The target is a DUF4258 domain-containing protein from Actinomycetes, and the sequence used here may be just one domain of it.

Target sequence: MADKANDLTNHAIQRLGQRGVSEEDARAVLGRDPFSYYHDDQWKLGYWDPKSKVFVAKTIDGNINTVMTDVDQAYINRLQGGR

The site spans aromatic-rich strands, their neighboring loops and the target's N-terminal end. The binder is a 126-residue nanobody, numbered sequentially along the chain and not by an antibody scheme. Every structure and outcome here is a model's prediction, with nothing measured by experiment.

Starting design: QVQLVESGGGLVQPGGSLRLSCAASGSNKKVLFRGWYRQAPGKQRELVAHINDNGRTVYADSVKGRFTISRDNAKNTVYLQMNSLKPEDTAVYYCNELYLRRDPYSRGDNATYYSWGQGTQVTVSS

Predicted structure:
Amino acid sequence: MADKANDLTNHAIQRLGQRGVSEEDARAVLGRDPFSYYHDDQWKLGYWDPKSKVFVAKTIDGNINTVMTDVDQAYINRLQGGR
Amino acid sequence: QVQLVESGGGLVQPGGSLRLSCAASGSNKKVLFRGWYRQAPGKQRELVAHINDNGRTVYADSVKGRFTISRDNAKNTVYLQMNSLKPEDTAVYYCNELYLRRDPYSRGDNATYYSWGQGTQVTVSS
């Protein structure tokens, strides 16, 4: 059995817009393949667009947990258990 | 379509060991993590262990040091080695995975999906 955990929706784009992310940048970051990482005692899905440097974290149930701008590769590496 | 099939459950005495297996089928997907949950009669399903695509593992406090999750990517299989079993470990054990679909016609759709197995019974009793 497979259940859809989350999807791209106008709600997610509105949430990012409330945080100052343009619709174009929101669609770009949420269109990238997420990676999983463990943070704050839970698994999260991270979306990162290197061009806009926008980072979005969702809980695995699909709720947007964090929106950050100006995120570089070093931060992403740290989330994935790298340097 | 993705299907998960658990095996390896059974009846075991306290202090014993079991190894559960979860074979996954299906293609055109990227697996983000796999895990084991369990459900005892009258209780909610609870997390036992997760392993992600980078090999990082997380365990429930009640099983740390006794259970080990691992995977064999060539066989598309995840395992749960359960040692030092206690009666309170008695439950139906379910594997799951969270994945992205890689359907060629779903270009730009990065929705994630859970897939669940049918479960395998583990009973720890003298």

At the start, CDR2 gathers around target Trp43, CDR1 meets target Pro34, Ser36 and Ile60, and CDR3 reaches target Asp33 and pairs with the N-terminal backbone.

Taken on its own, T112D is predicted to disfavor binding. Binder Thr112, in CDR3, pairs its backbone with target Ala5 and hydrogen-bonds to target Asn6. With aspartate, the binder has no reliable placement. A charge may be hard to accommodate here, and the starting design stays.

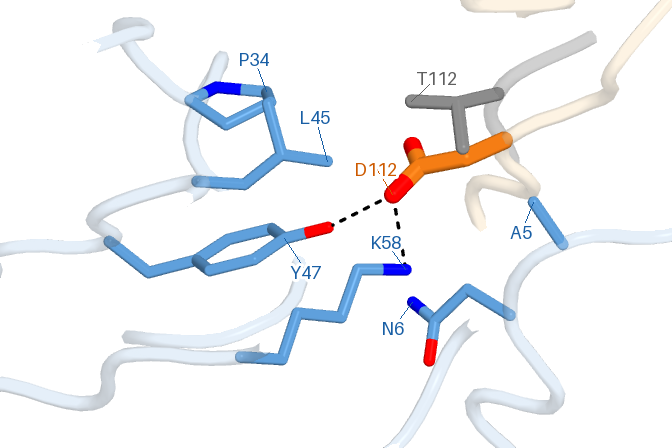
T112D near target Ala5, Asn6 and Lys58, with the old side chain gray, the new one orange and target residues blue. Dashes in these pictures mark polar contacts in a single prediction; only those that persist from model to model count as bonds in the text.

F33W is a predicted loss for binding. Binder Phe33, in CDR1, rests against target Ile60, while the tryptophan design cannot be placed with confidence. The larger ring may not fit, so phenylalanine remains.

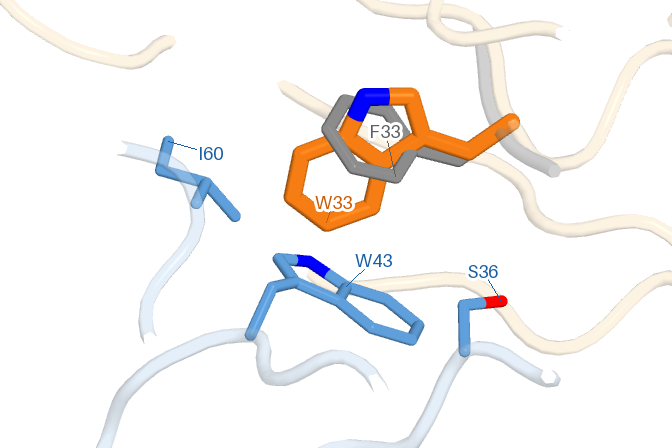
F33W beside target Ser36, Trp43 and Ile60.

In this binder, L32F does not appreciably alter predicted binding. Like leucine, the new CDR1 residue touches target Pro34 and bonds through its backbone to target Ser36, and it adds packing against target Ser36 and Leu45. Elsewhere, binder Ser115 reaches target Ala2, but CDR3 gives up contacts with target Arg32 and Ala5. These changes may cancel, and the mutation is not kept.

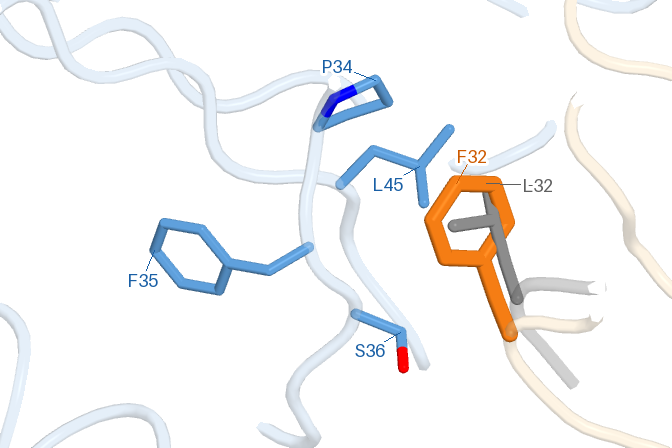
L32F among target Pro34, Phe35, Ser36 and Leu45.

By itself, T112Q appears to weaken modelled binding and is dropped. Threonine's bonds to target Ala5 and Asn6 again give way to an uncertain pose. Glutamine is neutral, so charge alone cannot explain both results at this position.

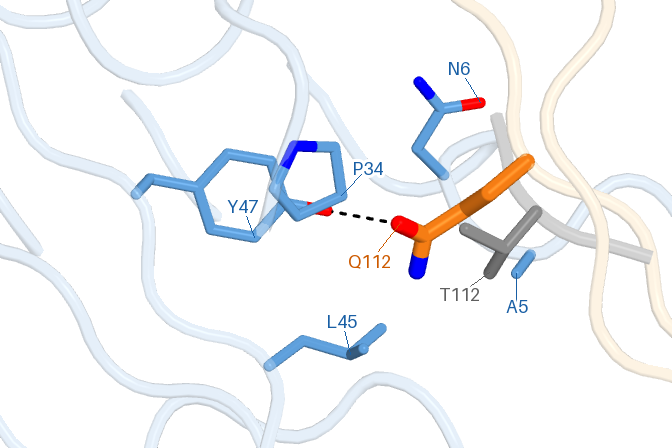
T112Q near target Ala5, Asn6, Leu45 and Tyr47.

R107P is a computed gain for binding and gives the best design so far. Neither residue at this CDR3 position holds a steady target contact. The pose shifts, binder Thr112 loses its bonds to target Ala5 and Asn6, and binder Tyr113 leaves target Asp3. The contacts do not explain the gain, though proline may restrict the loop to a useful shape.

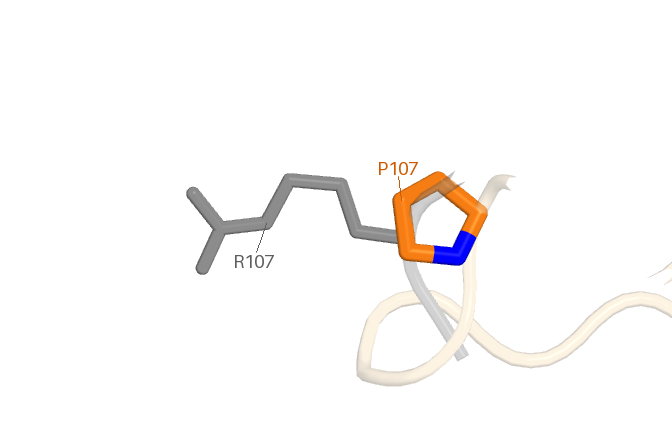
R107P, with no target residue near enough to draw.

In the Pro107 binder, L32R/D109E reduces predicted binding and is set aside. Binder Leu32 lies against target Leu45 and bonds to target Ser36, whereas Asp109 in CDR3 has no stable partner. The double mutant finds no dependable pose. Placing a charge against a hydrophobic patch is a plausible cause, but the two mutations are not separated.

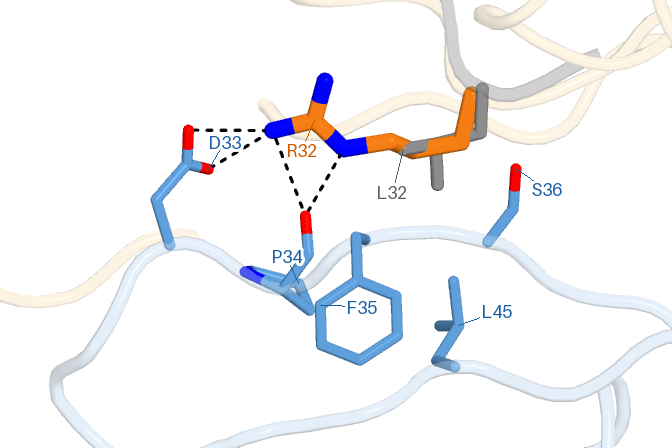
L32R beside target Asp33, Pro34, Ser36 and Leu45.

Taken alone, D109G is expected to disfavor binding, so aspartate stays. Neither residue engages the target steadily, yet the pose moves. CDR3 gains contacts, including a salt bridge from binder Asp103 to target Lys4, while binder Phe33 leaves target Trp43 and binder Asn52 loses its bonds to target Ser36. A more flexible loop may be trading away the more valuable strand contacts.

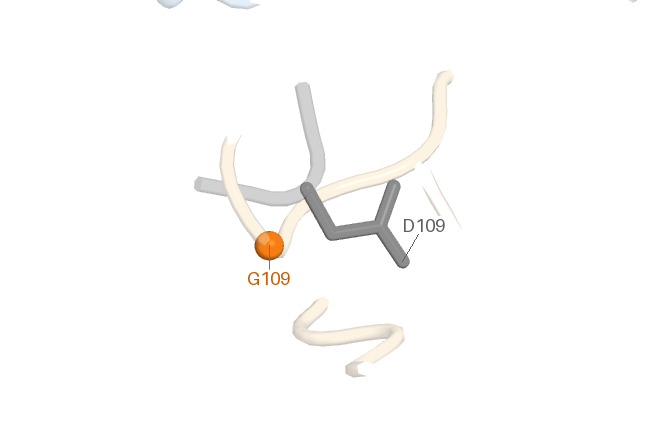
D109G, with the old binder laid onto the new pose and no target residue in range.

F33I is a gain for predicted binding and joins R107P in the best design so far. Phenylalanine touches target Trp43 and Ile60, while isoleucine sits against target Ser36 and Trp43. Binder Thr112 now pairs with the backbone of target Ala5 and Asn6, and binder Tyr113 returns to target Asp3. Together with the tryptophan result, this suggests that a compact hydrophobic side chain fits better than a ring.

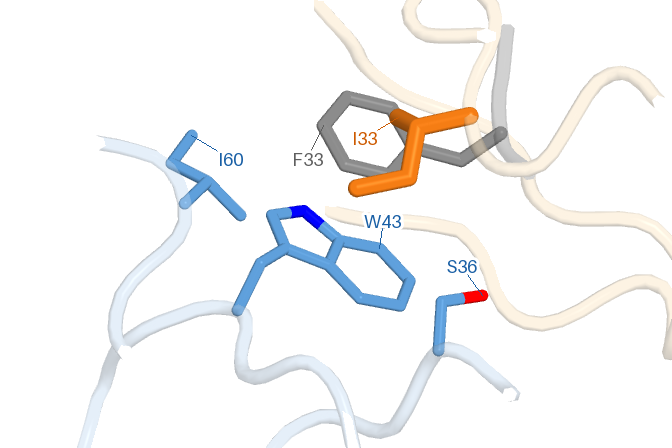
F33I beside target Ser36, Trp43 and Ile60.

In this binder, N110Y lowers computed binding and is discarded. Asparagine in CDR3 hydrogen-bonds to the backbone of target Arg32, while tyrosine bonds to target Asp33. That aspartate loses both its packing with binder Leu100 and its salt bridge with binder Arg102, probably a poor exchange.

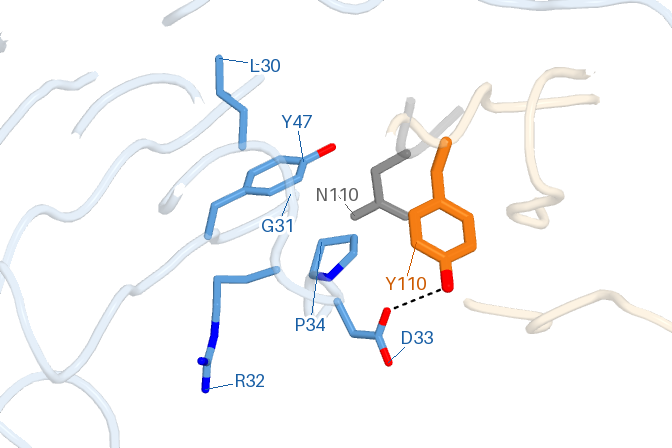
N110Y near target Gly31, Arg32, Asp33 and Pro34.

Taken as a pair, G108Q/T112M appears binding-neutral in the model and is not carried forward. Binder Gly108 only grazes target Gly31, and glutamine finds no lasting partner. Methionine keeps the backbone pairing with target Ala5 and replaces hydrogen bonds to target Asn6 with packing against that residue and target Leu45. The packing may offset the lost bonds.

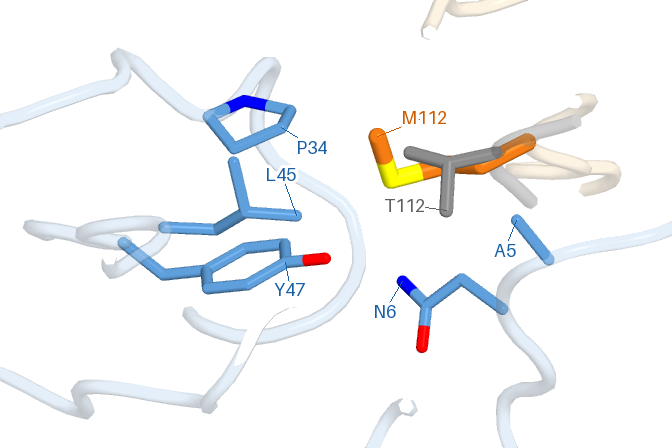
T112M near target Ala5, Asn6 and Leu45.

Y105G is predicted to be binding-neutral. Neither residue at this CDR3 position makes a persistent target contact, which suggests the ring adds little to the interface. Tyrosine stays.

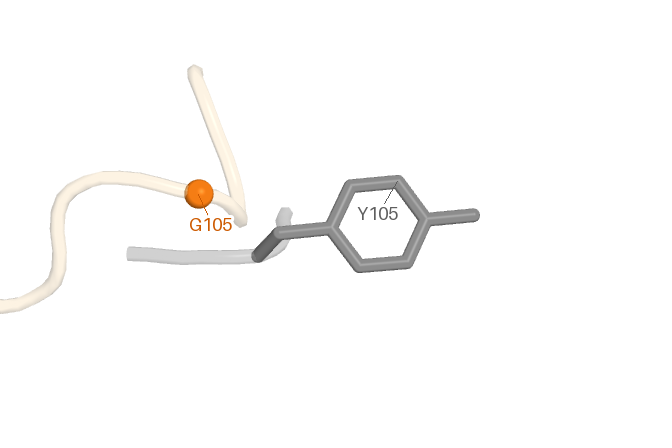
Y105G, with no target residue close enough to show.

In this binder, V58K/T112V reduces modelled binding and is rejected. Lysine in CDR2 still lies against target Tyr38 and Trp43, as valine does. Binder Val112 touches target Leu45 but lacks threonine's bonds to target Ala5 and Asn6. Binder Asp53 also gains a bond to target Ser36, and binder Arg56 leaves target Tyr38. Either the lost bonds or a charge beside the aromatic patch could be responsible.

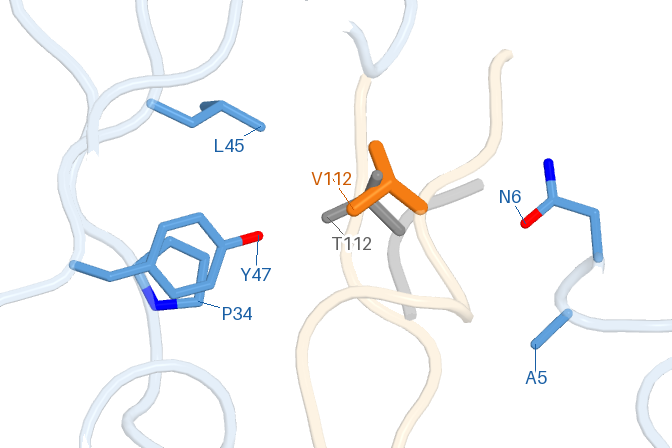
T112V near target Ala5, Asn6 and Leu45.

On its own, G108P appears to leave predicted binding unchanged and is not adopted. Glycine's faint contact with target Gly31 disappears, and proline makes no steady one. A new salt bridge between binder Lys30 and target Asp33 brings no evident net benefit.

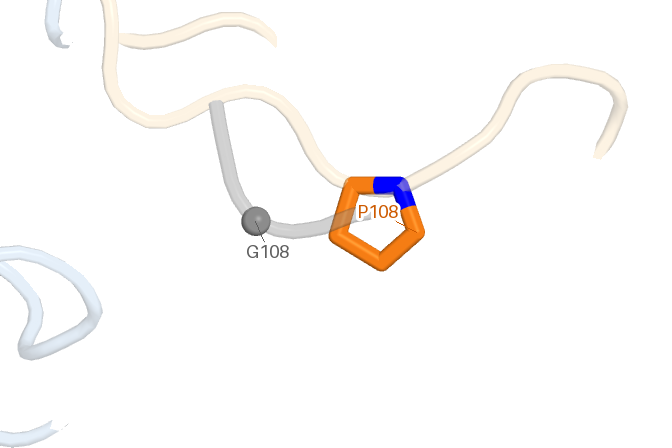
G108P, with the old binder overlaid on the new pose and no target residue near enough to draw.

R56Y/G108L is binding-neutral by prediction, and neither mutation is kept. Tyrosine in CDR2 covers target Tyr38 and Trp43 just as arginine does, so this contact seems not to need a positive charge. Binder Leu108 only brushes target Thr9 and Arg27, in place of Gly31.

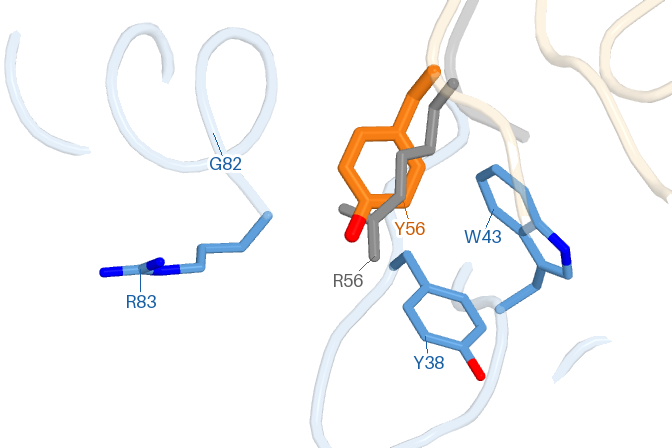
R56Y beside target Tyr38, Trp43, Gly82 and Arg83.

In this binder, G108S makes no clear difference to computed binding, and glycine stays. Serine gives up the light touch on target Gly31 without a stable replacement, consistent with a position at the fringe of the interface.

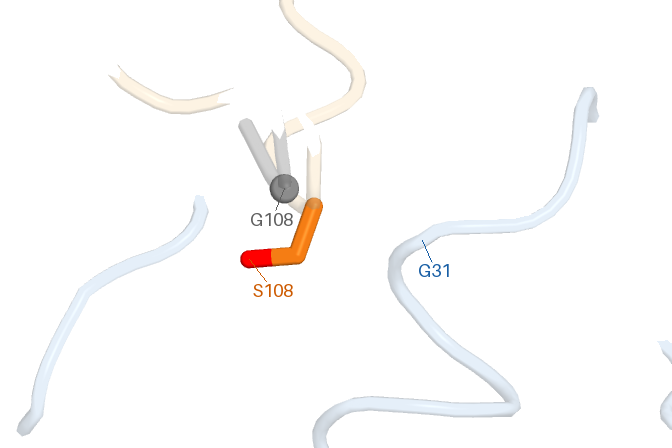
G108S near target Gly31.

Taken together, K30L/R56I is predicted to favor binding and becomes the best design so far. In CDR1, Lys30 hardly reaches target Asp33 and Pro34, whereas leucine settles against both. In CDR2, isoleucine keeps arginine's contact with target Trp43 and exchanges target Tyr38 for Gly82. The pose shifts: binder Thr112 bonds to the backbone of target Ile60 and releases target Ala5, while binder Leu100 and Asn110 leave target Asp33 and Arg32, respectively. Better nonpolar packing may explain the gain, but neither mutation can be credited alone.

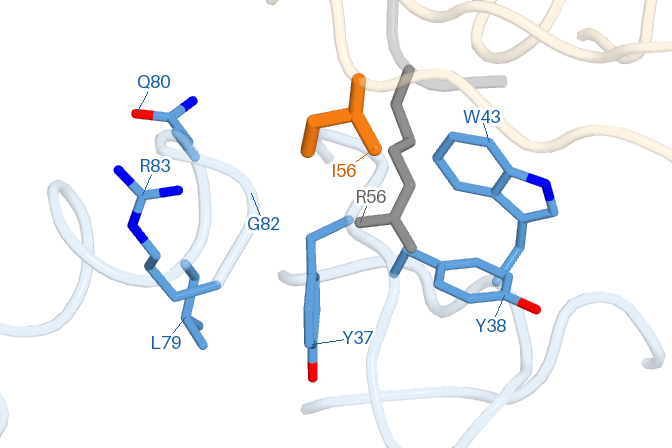
R56I among target Tyr38, Trp43, Gln80 and Gly82.

The best design overall carries K30L/F33I/R56I/R107P. Its predicted binding is far better than that of the start, and the modelled interface is moderately confident.

Final design: QVQLVESGGGLVQPGGSLRLSCAASGSNKLVLIRGWYRQAPGKQRELVAHINDNGITVYADSVKGRFTISRDNAKNTVYLQMNSLKPEDTAVYYCNELYLRRDPYSPGDNATYYSWGQGTQVTVSS

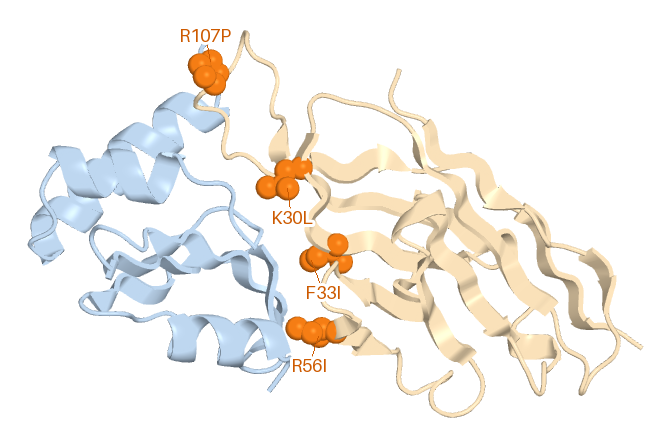
The final complex, with the target pale blue, the binder pale orange and the side chains of K30L/F33I/R56I/R107P as orange spheres.

The predictions favor a binder that covers target Pro34, Ser36 and Trp43 with mostly aliphatic side chains. Binder Leu30, Leu32 and Leu100 surround target Pro34, while binder Ile33, Ile56 and Val58 surround target Trp43. Polar anchors complete the interface: binder His50 bonds to target Trp43, binder Asn52 bonds to target Ser36, and binder Arg102 forms a salt bridge with target Asp33.

In CDR3, the predictions favor proline at 107 and aspartate over glycine at 109, although neither position holds the target steadily. Nothing tried at 112 improves on threonine, while 105 and 108 tolerate the changes made without benefit. The predictions argue against tryptophan at binder position 33, aspartate or glutamine at 112, and tyrosine at 110. Positive charges at 32 and 58 and valine at 112 are also suspect, though each is seen only alongside another mutation.